A helical minibinder against a Paenibacillus DUF4183 protein

The target was a DUF4183 domain-containing protein from Paenibacillus, or possibly one domain of it: MPPSLIKLFVAASSVITGTVTTTTTTAVNDSVRRFDAVVTAPMIDAGAGTTTIADTSFRDDSGTAVAAGALPVPPAGGYYNLYANGMLQEGELSTLSATNLVITTAALLPGTPVIVEIHDYTGTTSASASTPNLTVTTTVNT

The starting design was a minibinder of 64 residues: NSEERFEELGLPMTREDRRILRVMDRYGMENAREHLYEFLAAGDEKKLRRFRRNMRRIMRALEQ

Predicted structure:
Amino acid sequence: MPPSLIKLFVAASSVITGTVTTTTTTAVNDSVRRFDAVVTAPMIDAGAGTTTIADTSFRDDSGTAVAAGALPVPPAGGYYNLYANGMLQEGELSTLSATNLVITTAALLPGTPVIVEIHDYTGTTSASASTPNLTVTTTVNT
Amino acid sequence: NSEERFEELGLPMTREDRRILRVMDRYGMENAREHLYEFLAAGDEKKLRRFRRNMRRIMRALEQ
């Protein structure tokens, strides 16, 4: 007679009670770039009521002129601030693209300093840790 | 050239308009000049008033 397999029969049911606490830690990264320009008369369109500053009219933080097509636009989740004469302007008064900044006013005077401040949060990270505080009650029957 | 364009439209040119044209020519305000001609040809008085107001402000700043 070959040896038979020993069968063990265990009937069990379990109830889980308690909580799971999740803690999320966010490490905000705010990468800021600044570009400055000075308004000149050709930039002002008295007819359209706009001031258009070409990308190449801006200088970066090192004083280097921005290359054509290289004016940064805030990535998703970011934003930019516009300062004219050192005063922060409302966001809807301008449109920033990689090739220019269009300000919806012709009221800025030639010689006015303008700063575009780009805020980029794409380096932000987030991590979550969960701590269970659970009780398992197991009932064993046959 | 700018004065010639204005005269070609057959419109009266005021002393202020002549000064505005000289400033736009001197400082290379090409887009503004083309808008002036468009507004004059269309007879758009609302845009002309705004245009002249803007130019007066700019000209005062450039004289500093």

The site on the target comprised Ala41 and Pro42 in a helix, a loop from Ile44 to Ala48, and a second loop bearing Ala106, Ala107, Leu109 and Pro110. Apart from Asp45, it offered nonpolar side chains and exposed backbone. The binder met it mainly with its third and fourth helices. All structures and outcomes described here were computed, and none was measured. Each variant was made from the best design so far, the baseline, and compared with it.

The first variant combined A32Y, F39Y and R57Y. The binder's Ala32 had grazed target residues Ile44 to Ala46, Phe39 had rested on Gly47, and Arg57 had lain against Ala107 and Leu109, hydrogen bonding to the Ala107 backbone. Predicted affinity was far lower, and no reliable pose emerged. Tyrosine may have been too large for position 32, but the three effects could not be separated.

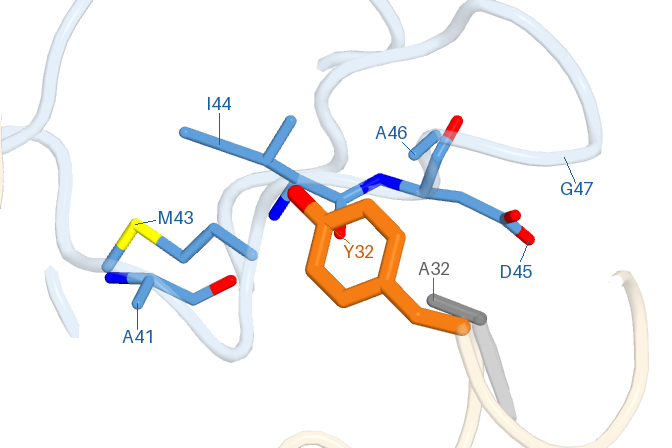
A32Y overlaid on the baseline pose near target residues Ile44 to Gly47, with the old side chain gray, the new one orange and the target blue. The close-ups each come from a single predicted structure, whose polar contacts are dashed; the discussion ignores those that don't recur across predictions.

R57Y was then made alone, replacing the arginine that bonded to the target's Ala107. It underperformed in silico, also with an uncertain pose. A rigid ring probably could not imitate arginine, whose flexible stem can cover nonpolar groups while its tip reaches a backbone carbonyl.

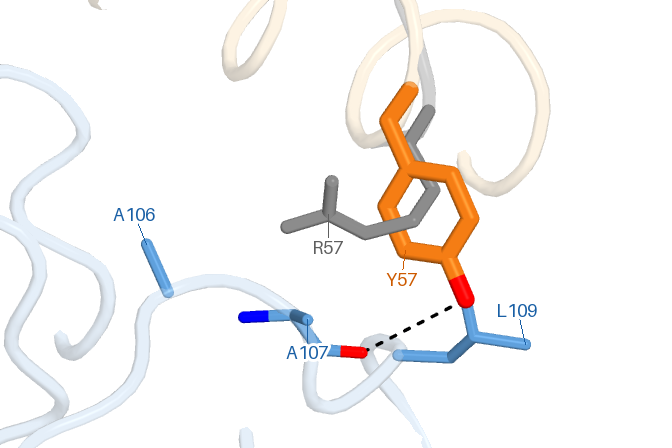
R57Y beside the target's Ala106, Ala107 and Leu109.

N31D and A32S altered two residues in light contact with the target, Asn31 with Asp45 and Ala32 with Ile44 to Ala46. Computed binding went up, and the pair entered the baseline. Ser32 hydrogen bonded to the backbone of Ile44 and Ala46, while Asp31 lay against Asp45 despite their like charges. A hydroxyl that satisfied the loop with little added bulk was the likelier source of the gain, though neither mutation was tested alone.

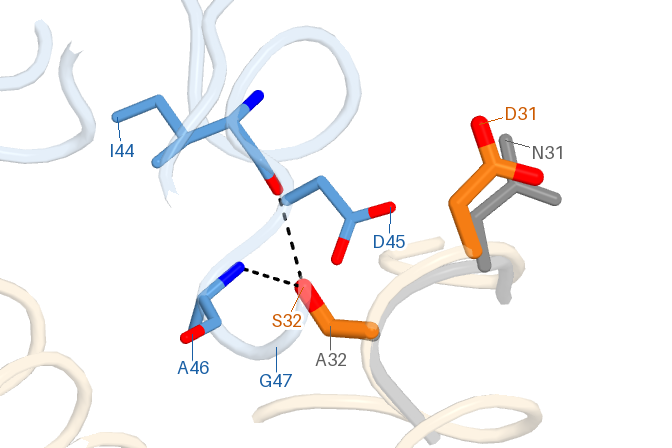
A32S and N31D beside target residues Ile44 to Gly47.

S32W exchanged that serine, with its bonds to the target backbone, for tryptophan. Predicted affinity fell sharply, and the binder could not be placed reliably. The indole removed the hydroxyl and probably found no room so close to the loop.

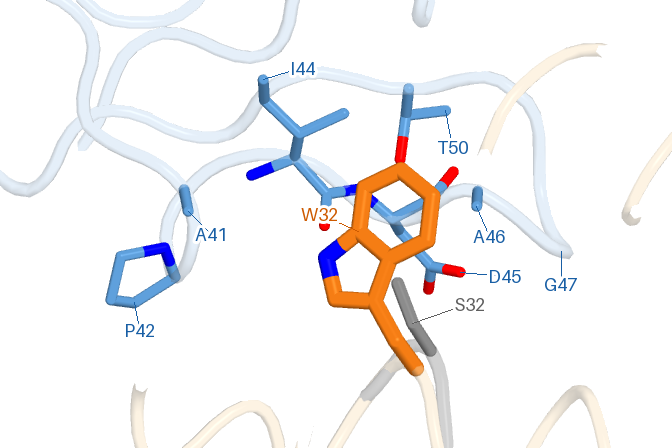
S32W overlaid on the baseline pose, near the target's Ile44, Asp45 and Ala46.

The next variant carried M29Y, S32M and L62F. Besides the loop-bound Ser32, it replaced Met29, which touched the target's Ala41, and Leu62, which touched Ala41 and Pro110. It underperformed badly in silico and gave no dependable pose. Three bulkier side chains may have held the surfaces apart.

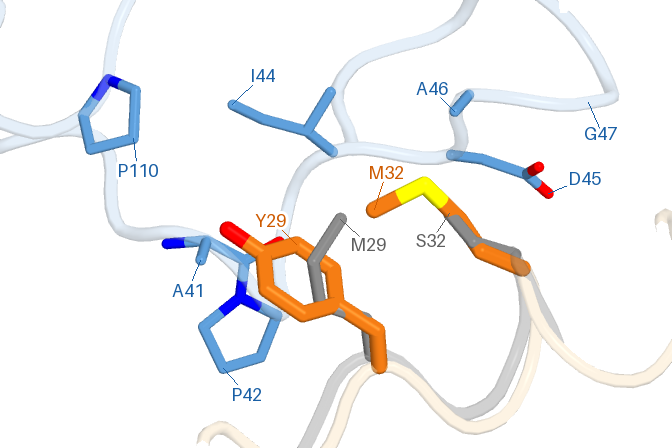
M29Y and S32M overlaid on the baseline pose, near the target's Ala41, Ile44 and Ala46.

D31P, H35F and F39M changed the third helix. Asp31 had adjoined the target's Asp45, His35 had hydrogen bonded to Asp45 and touched Gly47 and Ala48, and Phe39 had covered Gly47. Computed binding dropped steeply, leaving the pose unresolved. Phenylalanine could not supply the bond to Asp45, and proline may have disturbed the helix.

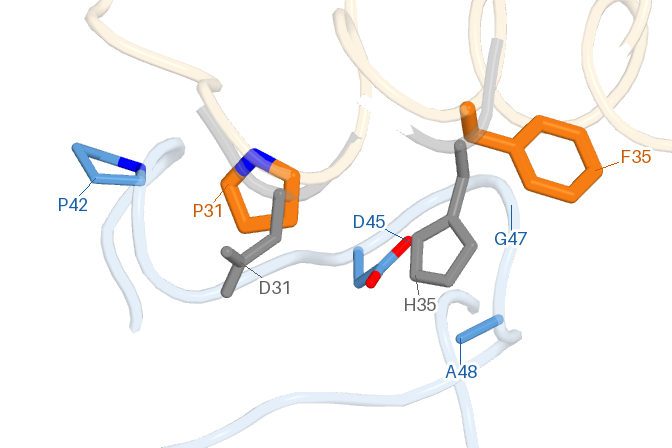
H35F and D31P near the target's Asp45, Gly47 and Ala48.

D31Y, S32D and M55W replaced the binder's contacts with Asp45, the loop backbone and Ala46, respectively. Predicted affinity was much lower, with no trustworthy pose. Aspartate normally cannot donate a hydrogen bond as serine does, and the two large rings may have added crowding.

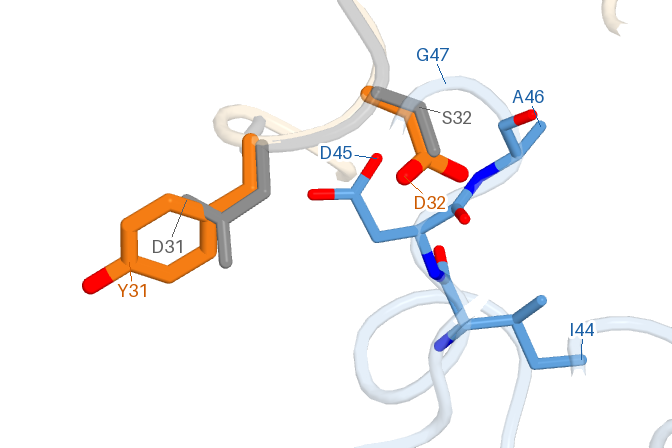
S32D and D31Y overlaid on the baseline pose, by target residues Ile44 to Gly47.

E30D, S32N and E38R altered two glutamates without lasting target contacts, along with the serine bonded to Ile44 and Ala46. The variant underperformed by a wide margin in silico and lacked a reliable pose. Asparagine can donate hydrogen bonds, so the result suggested that size mattered at position 32, although the other mutations may have contributed.

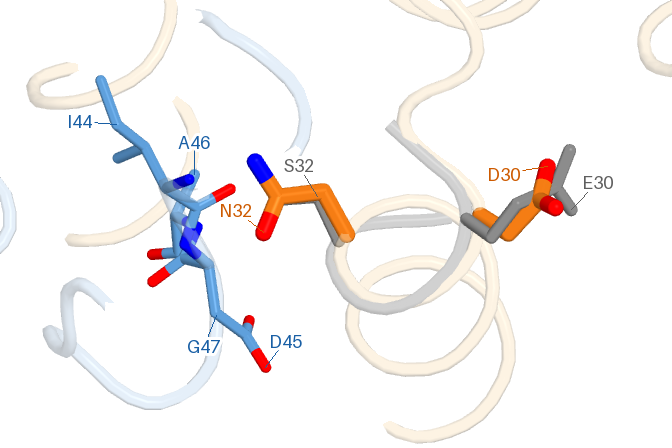
S32N and E30D overlaid on the baseline pose, by target residues Ile44 to Gly47.

M29L and N54L put leucine in place of the methionine on the target's Ala41 and the asparagine that touched Ala46 and bonded to its backbone. Computed binding went far down, and the pose was uncertain. Leucine resembles asparagine in shape but has no amide, so it may have left a backbone group without a partner.

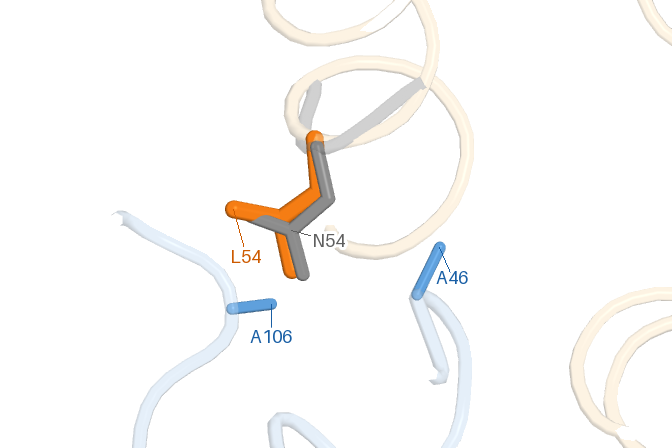
N54L overlaid on the baseline pose, beside the target's Ala46 and Ala106.

H35F and F39S replaced the histidine bonded to the target's Asp45 and the ring over Gly47. Predicted affinity was lower. Phe35 still touched Gly47 but made no bond to Asp45, and Ser39 had no stable contact. The binder's Asn54 and Arg57 also lost their packing against Ala46 and Ala107. The first loop apparently benefited from a polar partner, a broad cover or both.

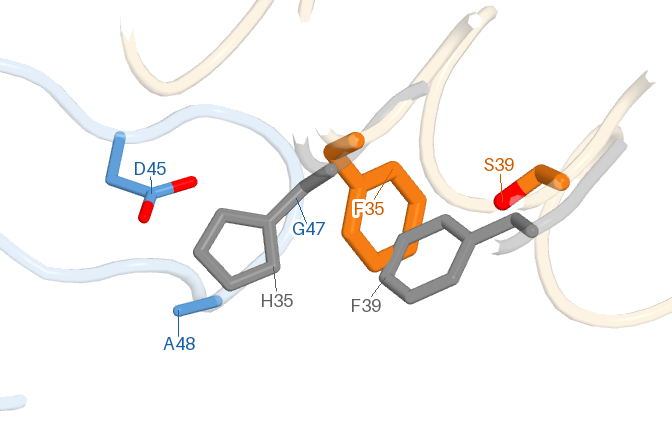
H35F and F39S beside the target's Asp45, Gly47 and Ala48.

D31Y, R50M and R57L came next. Asp31 had lain against the target's Asp45, Arg50 had bonded to the Gly47 backbone, and Arg57 had covered Ala107 and Leu109. The variant strongly underperformed in silico. Tyr31 kept contact with Asp45, but Met50 only brushed the loop and Leu57 made no lasting contact. The binder's Met29 and Asn54 gained contacts with Ile44 and Ala106, while Ile58 left Pro110. Losing the reach of both arginines probably outweighed any relief of charge repulsion.

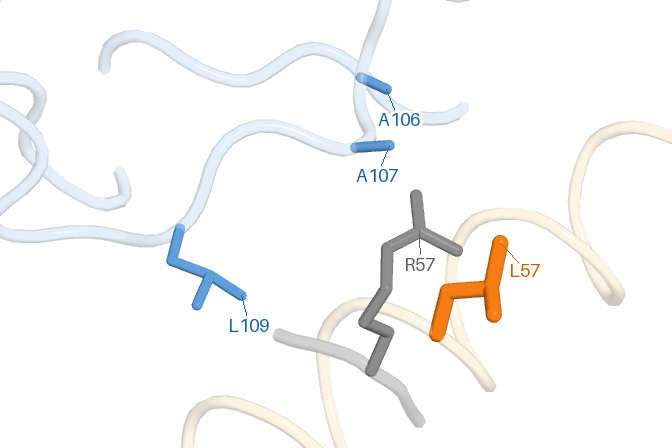
R57L beside the target's Ala106, Ala107 and Leu109.

M29S and F39M changed the side chains resting on the target's Ala41 and Gly47. Computed binding fell heavily, and no clear pose was found. Both mutations reduced nonpolar surface, which may have left these shallow patches poorly covered.

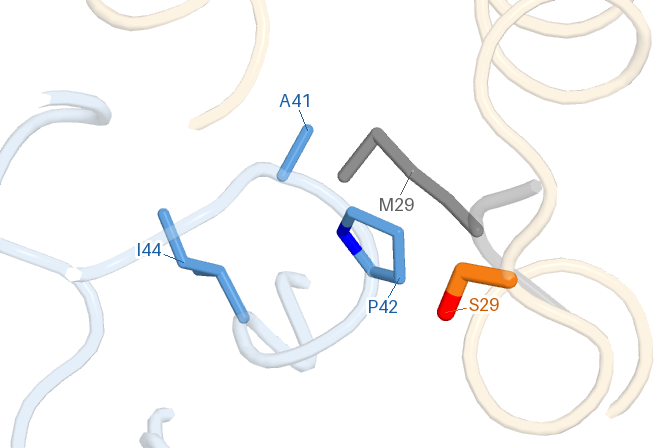
M29S overlaid on the baseline pose, near the target's Ala41, Pro42 and Ile44.

H35K, F39Y and A41R replaced the histidine bonded to the target's Asp45, the phenylalanine on Gly47, and the binder's own Ala41, which had no stable contact. Predicted affinity was higher, and all three were carried forward. Lys35 formed a salt bridge with Asp45, and Tyr39 kept a ring on Gly47 while bonding to its backbone. Arg41 stayed clear of the target, and the binder's Tyr27 lost its packing on the target's Ala41. The two new polar interactions plausibly explained the gain, though their shares were unknown. F39Y was thus unlikely to have been the main problem in the first variant.

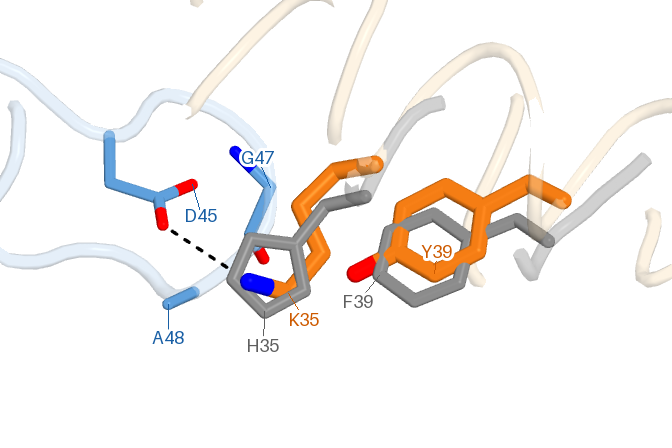
H35K and F39Y beside the target's Asp45, Gly47 and Ala48.

N54F and A61L enlarged two residues of the fourth helix, one bonded to the target's Ala46 backbone and one touching Leu109. The variant underperformed severely in silico. The binder adopted a different pose, with Phe54 against the target's Arg34, Asp36, Asp61 and Ile115, and Leu61 against Val38 and Pro113. The original fit probably could not absorb the added bulk and the lost hydrogen bond.

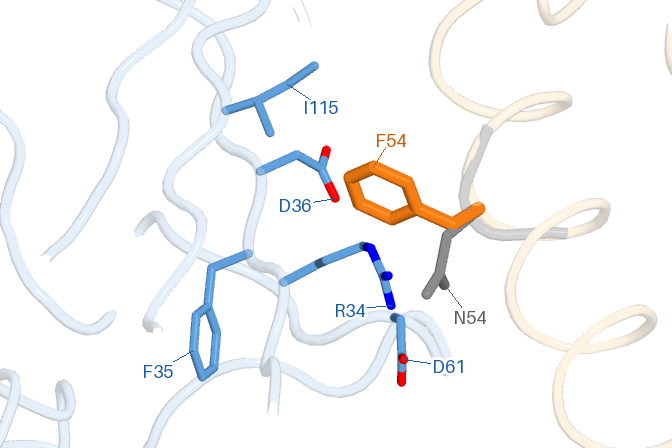
N54F near the target's Arg34, Asp36, Asp61 and Ile115, with the baseline binder overlaid on the variant's pose.

Y39L, made alone, replaced the tyrosine that covered and bonded to the target's Gly47. Computed binding went down sharply, and the pose became unreliable. Glycine has no side chain to shield its backbone, so a flat ring with a hydroxyl likely suited it better than a branched aliphatic group.

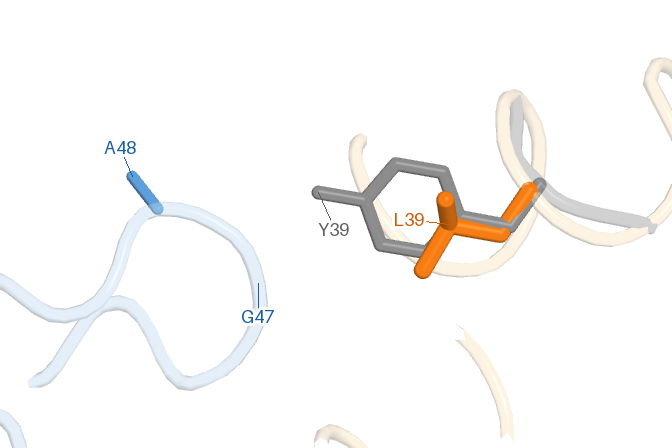
Y39L beside the target's Gly47 and Ala48.

Y27M changed a residue of the second helix that only skimmed the target's Ala41 and Pro42. Predicted affinity was far lower. Met27 settled against Ala41, while the binder's Ile58 lost contact with Pro110. These small shifts did not explain so large a loss.

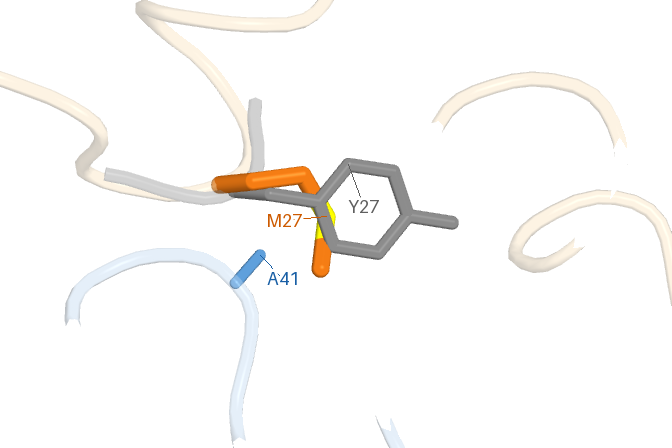
Y27M beside the target's Ala41.

F51L replaced a ring in the fourth helix that lay against the target's Ala46 and Gly47. It outperformed the baseline in silico and was kept. Leu51 touched the same two residues, so the contacts gave no clear reason, although a smaller side chain may have let the loop sit more comfortably.

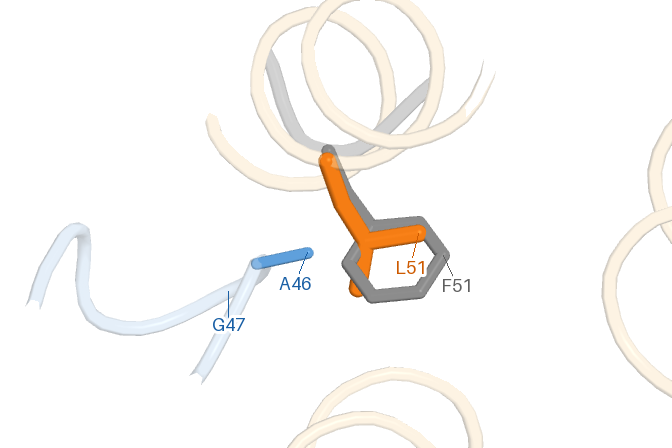
F51L beside the target's Ala46 and Gly47.

That variant was the best overall, with a confidently modelled interface and far higher predicted affinity than the start. It carried N31D, A32S, H35K, F39Y, A41R and F51L: NSEERFEELGLPMTREDRRILRVMDRYGMEDSREKLYEYLRAGDEKKLRRLRRNMRRIMRALEQ

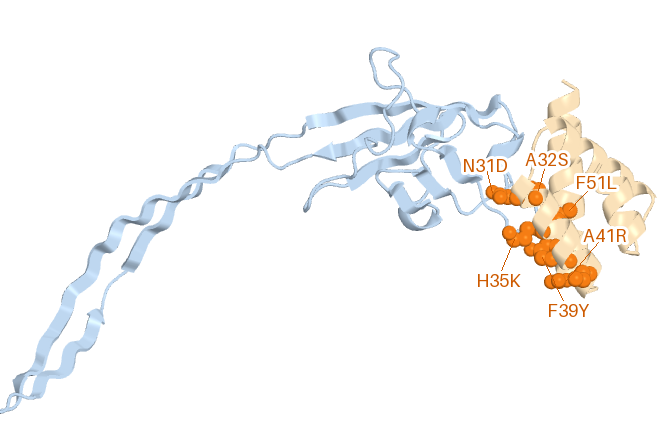
The final complex, with the target pale blue, the binder pale orange and the side chains that differ from the start as orange spheres.

For this target, the predictions favored a binder that surrounded the Ile44 to Ala48 loop with hydrogen-bonding partners. These were a small serine at binder position 32, tyrosine at 39, arginine at 50 and asparagine at 54, with lysine at 35 to pair with Asp45. Nonpolar side chains completed the fit: Met29 on the target's Ala41, Leu51 and Met55 on Ala46, and Ile58, Ala61 and Leu62 along Leu109 and Pro110. The binder's Arg57 covered that second loop and, in the final model, bonded to the Ala106 backbone.

The predictions disfavored anything larger than serine at 32, loss of the ring at 39, replacement of Arg57 or Tyr27, and nonpolar substitutes at 35, 50 or 54. Several of these preferences rested on combined mutations, but together they pointed to a surface that needed close fit and backbone hydrogen bonds more than added hydrophobic bulk.